# A nanobody against Roseburia sigM, side chain by side chain

Our target was the RNA polymerase sigma factor sigM from Roseburia.

Target sequence: MNKQLLEHYIEAYGTDIYSFCIRLTQNRELAEELYQDTFLAMCEKEDWKEEENVKSYLLGITIKLWQNRKRKFAWRKRIAAEIPLSKEQGLEAFSADENLEQHMVSKEEQEAVWKAVYKLPEQLRIVILLYYMEDFKVAEIAEKLSLSISNVKSKLMRARRYLKQELEDFII

Starting nanobody, numbered sequentially along the chain: QLQLVESGGGLVQAGGSMRLSCAASRNIDFYYMGWHRQAPGKQRELVAKIKYSSADYADSVKGRFTISRDNTKNTVYLQMNSLKVEDTAVYYCAATDILIGKEYWGQGTQVTVSS

In silico complex, binder last:
């Protein structure tokens, strides 16, 4: 892949990929590493075809890299859970960087939603992010995560139920 | 991408009733929904908005219009009663993703109230 094409993809998709990485990992250091590794892996792929949806392709790389790191992370799960991305740091990064053109969603409401999303088990969180943040269809999520469509629907239902319960006192 | 499709508009006599529907292409649990309208030569204005259960209305329509949502059908409704000629406008369904703040708009449906 030539340098100009890589720079174009970073300009076109970099902010979206980084935002996904930060919301998925809840850790700026891990998110920056995952972000850089995603674009590095894209550069090293010789069989990539430009007719594919580039954003979907990049997120596919991100997911695979995260899943591999997740397996290692699970073996050190206790230690990793004690390395904080403070919820305030994660919320500030998203709230500060996302300018709401809002008359319908307040800053406090958005912060509460993201705080609840951060509490989700990671396997539910990634499905919520792909569905509501990245606008993926259920079938696309199933493909990217190597899950059945039924499993993705079940995870979405569980995640929605958790979020509704968590947010009941604040938004609903 | 969330897509919104309005239906139910048309011509109605003053004092009559009409119900608008907005079908969403995806689950809307984490979207705030609303109806806006734009009369000829005027700015688009909020008519009604609904979160999960709480609804707010413009003063000009309070007591006459009711917004509701059916999340199992991914549909939002606007029941318009006691219609006035002043309610003539293009009515737009709107959604706001509460995770990212992005707004989505339908194409609009014409409501014409004749005396």

All structures and effects here came from computation, not from experiment.

## CDR3 and CDR1 at the target surface

Let's begin with E103F, in the binder's CDR3, with the starting design as our template. This replacement was predicted to be about neutral for affinity. The glutamate had only grazed target E101 and H103, whereas the phenylalanine lay against target L100 and M104. Meanwhile, binder L99 lost its backbone hydrogen bond to target Q110. Gain and loss may have cancelled, and the template stayed as it was.

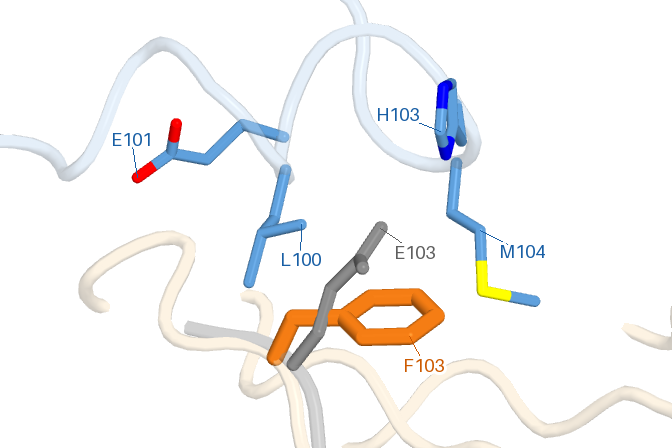
E103F beside target L100, E101, H103 and M104, with the old side chain in gray, the new one in orange and target residues in blue. In every panel, a dashed line is a polar contact in that particular model; the text goes by what most predictions agree on, which may be fewer bonds.

When the binder took on D29L, in CDR1, its predicted engagement with the target was impaired. The aspartate had rested against target R160 and K164, forming a salt bridge with the lysine. The variant could not be placed reliably, but leucine presumably had less to offer two positively charged neighbors. D29 stayed.

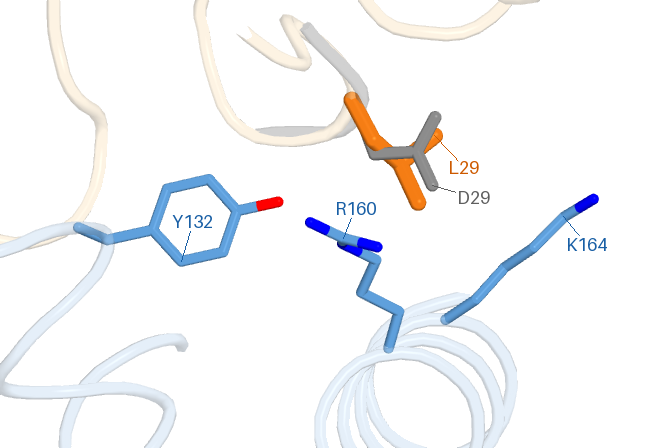
D29L with target Y132, R160 and K164.

In the I100N variant, modelled recognition of the target was intact. The CDR3 isoleucine had leaned on target M133, and the asparagine instead hydrogen-bonded to that residue's backbone. One kind of contact apparently stood in for the other, and the template was unchanged.

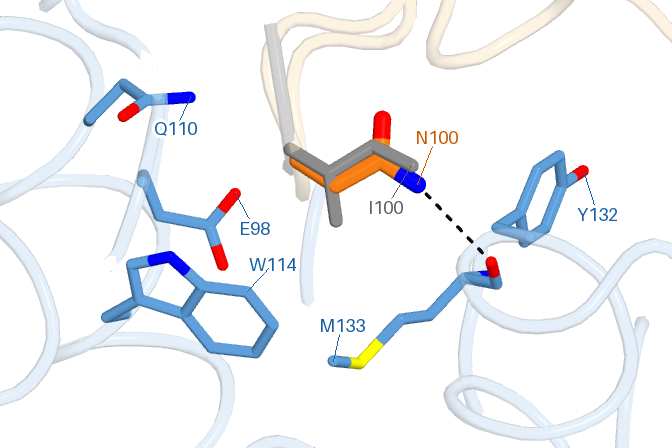
I100N near target Q110, W114, Y132 and M133.

R26S, back in CDR1, was predicted to reduce affinity. Consider how much the arginine had been doing: it hydrogen-bonded to the backbone of target Y131 and F136, lay against Y131 and D135, and formed a salt bridge with D135. The serine's position was uncertain, but it was probably too short to do that work. The template kept R26.

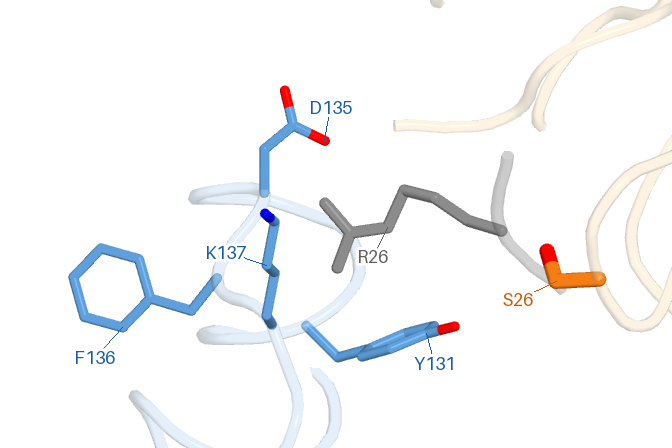
R26S with target Y131, D135, F136 and K137.

With T96G in CDR3, engagement was expected to be preserved. The threonine had sat against target M104 and V105, which glycine hardly reached, and binder L99 lost its backbone hydrogen bond to target Q110. However, binder K49 and E103 both gained hydrogen bonds to the backbone of target M104, perhaps in compensation. The replacement was not carried forward.

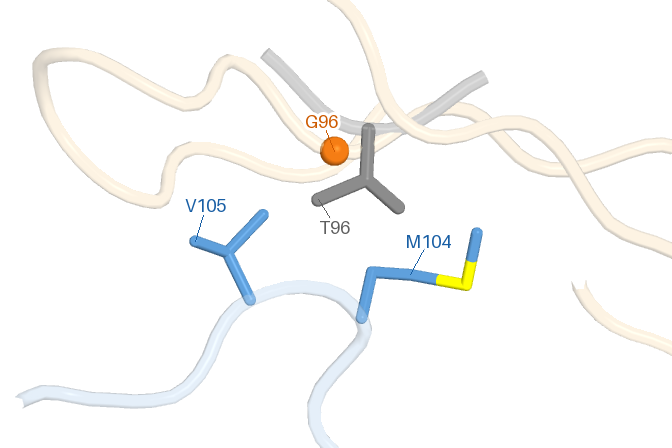
T96G beside target M104 and V105.

In the F30Y variant, predicted recognition was far poorer. This CDR1 phenylalanine had nestled among target Y132, R160 and L163. Tyrosine adds just a hydroxyl, but that group needs both room and a polar partner, and the site may have offered neither. No dependable model of the variant emerged to check that idea, and it was set aside.

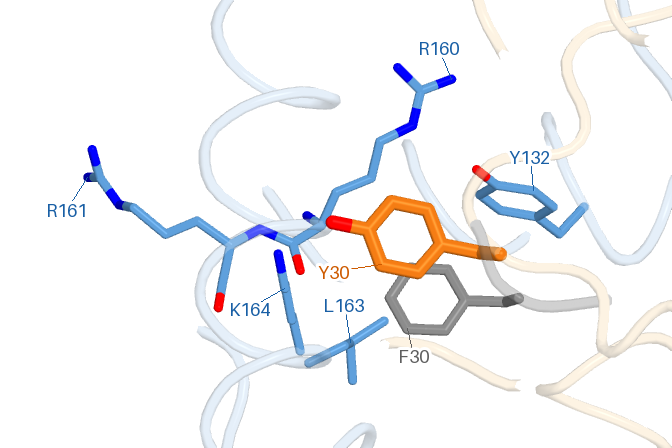
F30Y among target Y132, R160, L163 and K164.

## The middle of CDR3

Next came G101W, which was computed to lower affinity. The glycine had only skimmed target L100 and Q110, while tryptophan pressed against both and against V105. But notice what happened elsewhere: binder T96 and I98 lost contact with target V105, and binder N27 lost its backbone hydrogen bond to target Y131. The bulky ring seemed to win its contacts at the expense of others, so G101 remained.

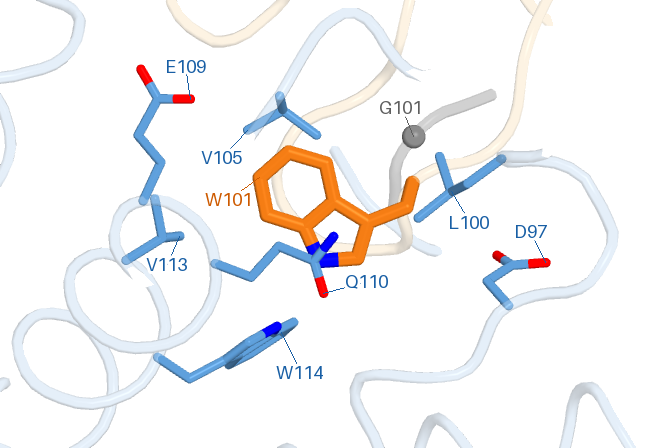
G101W near target L100, V105 and Q110.

When the binder took on I100S, its modelled engagement held about level. Serine gave up the isoleucine's contact with target M133 and found no lasting partner. Binder N27 also stopped resting against target Y131, and binder L99 lost its backbone hydrogen bond to target Q110. The contacts did not explain why these losses cost so little. The template kept its isoleucine.

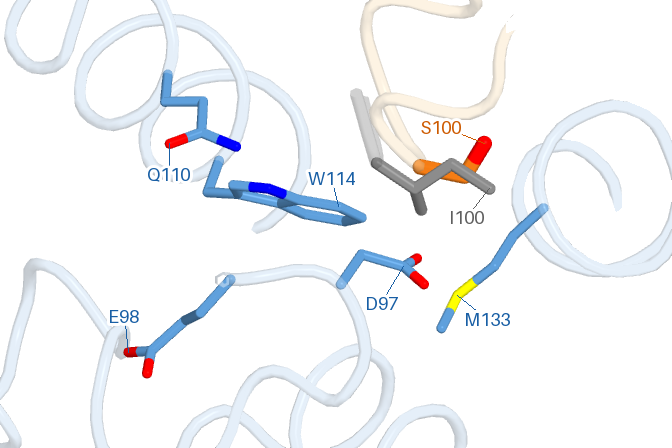
I100S with target Q110, W114 and M133.

In the binder's D97I variant, computed recognition was poorer, and the replacement was dropped. The aspartate had made only glancing contact with target Y132, and the isoleucine could not be positioned with confidence, so the contacts left this result unexplained. Possibly the aspartate helped to shape the loop itself.

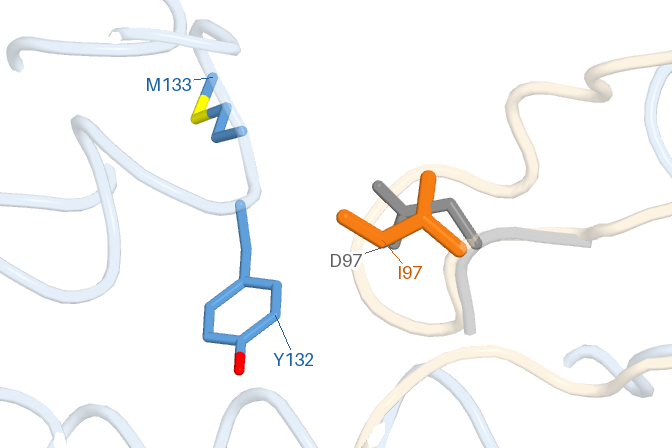
Binder D97I beside target Y132 and M133.

## CDR1 and CDR2 against the target's helices

Now to F30V, in CDR1, which was predicted to weaken binding. Valine still touched target Y132 but no longer reached R160 or L163. Nearby, binder R26 stopped packing against target D135, and binder N27 lost both its packing and its backbone hydrogen bond with target Y131. Binder Y52 did gain a contact with target L167, but the short, branched valine seemed to leave CDR1 less well seated. The template did not change.

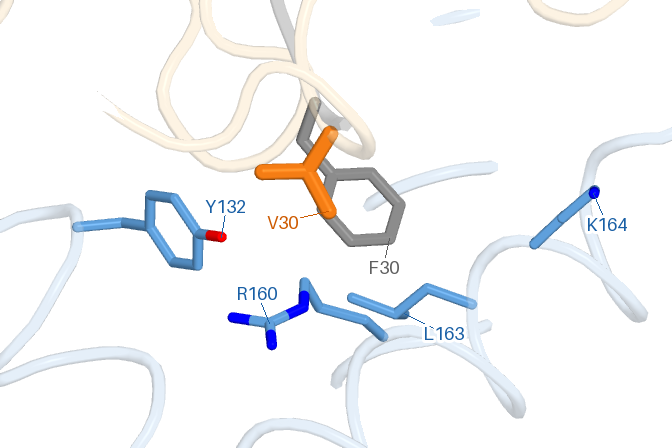
F30V among target Y132, R160, L163 and K164.

With N27V, the binder's engagement was expected to suffer. The asparagine had hydrogen-bonded to target Y132 and R160, nestled against Y131 and R160, and made a backbone hydrogen bond to Y131. A valine side chain cannot form hydrogen bonds, which was a likely reason, though the variant's structure remained uncertain. N27 was retained.

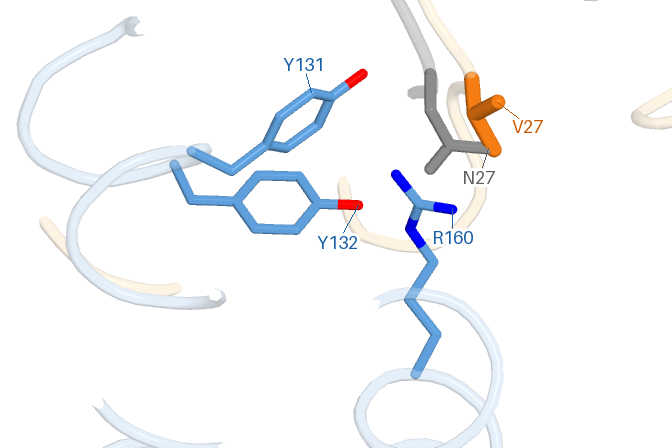
N27V with target Y131, Y132 and R160.

In the F30L variant, predicted recognition was better, and this became the new template. Leucine let go of target R160 but held on to Y132 and, unlike valine, L163. My reading is that a flexible hydrophobic side chain with enough reach fitted this site more comfortably than a flat ring. The contacts alone did not account for the gain, since binder D29 also lost its packing and salt bridge with target K164, and binder I98 parted from target V105.

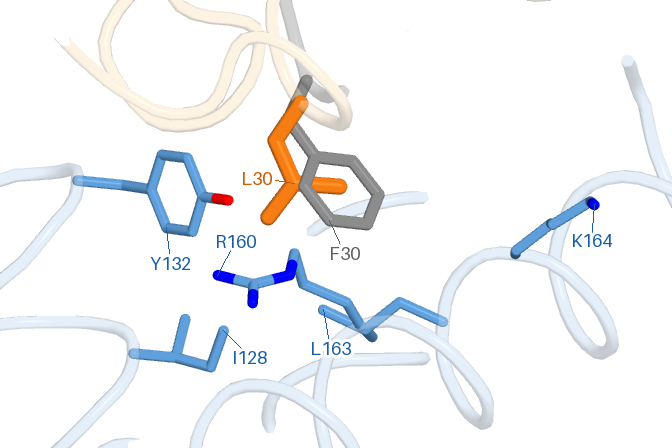
F30L among target I128, Y132, R160 and L163.

On that template, Y52F in CDR2 was predicted to enhance affinity. The tyrosine had touched target K164 and hydrogen-bonded to it. Phenylalanine gave up the hydrogen bond, stayed against K164 and also met the hydrophobic L167. Binder D29 regained its salt bridge with target K164, so removing the hydroxyl may have freed the lysine for a charged partner. On the other side of the ledger, binder Y32 lost contact with target E109, and binder Y104 lost its hydrogen bond to target D135. The template now carried F30L/Y52F.

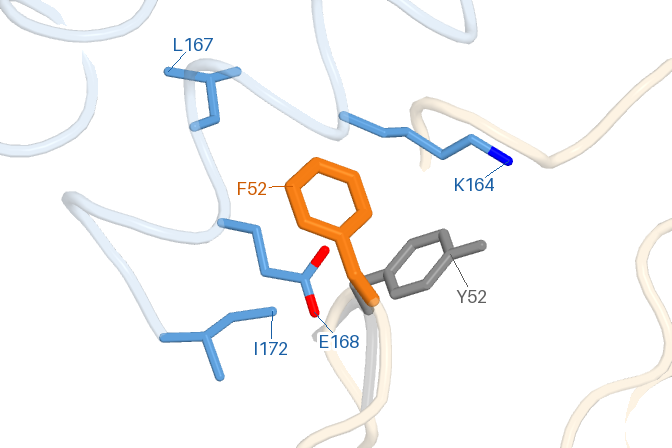
Y52F beside target K164, L167, E168 and I172.

When this template took on D29L, its predicted engagement was severely impaired. Leucine still lay against target R160, but the packing and salt bridge with K164 were gone. New contacts from binder K51 to target E109 and from binder I98 to target V105 did not make up the difference. The same replacement had now hurt in two backgrounds, suggesting that this basic patch preferred a negative charge. D29 stayed.

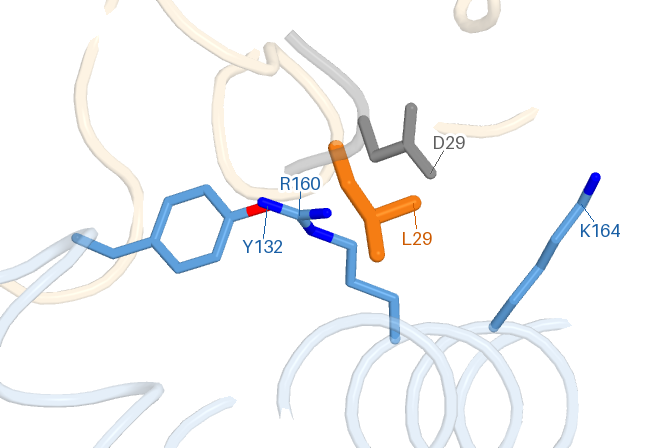
D29L on the F30L/Y52F template, with target Y132, R160 and K164.

In the R26W variant, modelled recognition was much poorer. In this template the arginine had hydrogen-bonded to the backbone of target Y131 and F136 and rested on Y131 and D135. Tryptophan merely brushed Y131, although binder Y32 picked up target E109 and I171, and binder L99 picked up V113. Neither a small side chain nor a large one had matched arginine, so its reach and hydrogen-bonding tip were probably what mattered. The variant was discarded.

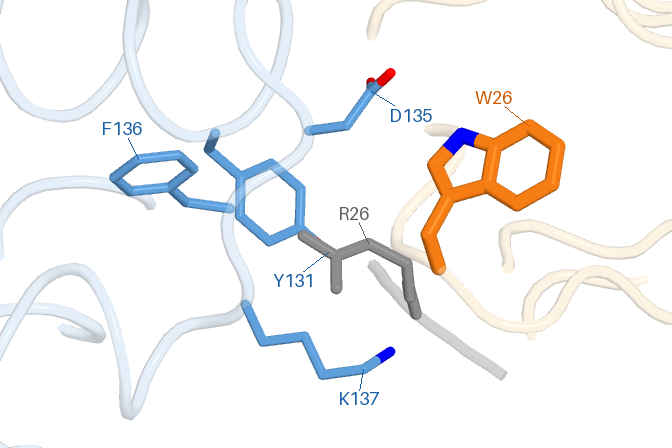
R26W with target Y131, D135, F136 and K137.

L30G was predicted to reduce affinity sharply, and it was not kept. In the template, leucine had fitted against target I128, Y132 and L163, whereas glycine offered only a backbone hydrogen bond to Y132. Binder N27 also lost its contacts with target Y131 and its hydrogen bond to Y132. Other contacts appeared, from binder K51 to the backbone of target M104, F52 to target I171 and I98 to target L163. Even so, as with valine, shrinking position 30 seemed to loosen the neighboring part of CDR1.

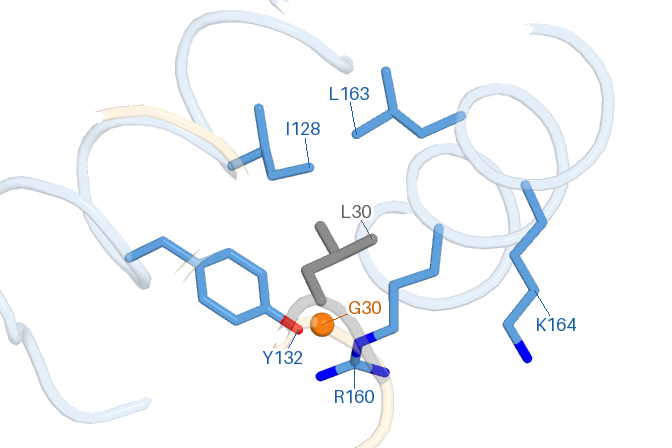
L30G among target I128, Y132, R160 and L163.

## The interface as a whole

The best design was F30L/Y52F. It was predicted to bind far better than the starting nanobody, with moderate confidence in its modelled interface.

Final sequence: QLQLVESGGGLVQAGGSMRLSCAASRNIDLYYMGWHRQAPGKQRELVAKIKFSSADYADSVKGRFTISRDNTKNTVYLQMNSLKVEDTAVYYCAATDILIGKEYWGQGTQVTVSS

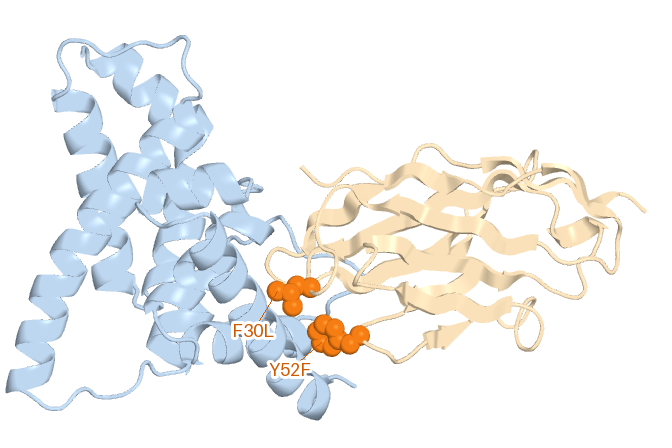
The whole final complex, with the target in pale blue, the binder in pale orange and the F30L/Y52F side chains as orange spheres.

So what did this target want from a binder? The predictions put much of the weight on CDR1. They favored arginine at 26 to reach the backbone of target Y131 and F136, asparagine at 27 to hydrogen-bond with target Y132 and R160, and aspartate at 29 to face target R160 and K164. Beside that polar network, they favored two hydrophobic side chains: leucine at 30 against target I128, Y132 and L163, and phenylalanine at 52 against target K164 and L167.

In CDR3, positions 96, 100 and 103 tolerated the replacements tried but gained nothing clear from them, while isoleucine at 97 and tryptophan at 101 were disfavored. Above all, the predictions argued against giving up the polar side chains at 26, 27 and 29, against a ring hydroxyl at 30 or 52, and against shrinking position 30 until it no longer reached target L163.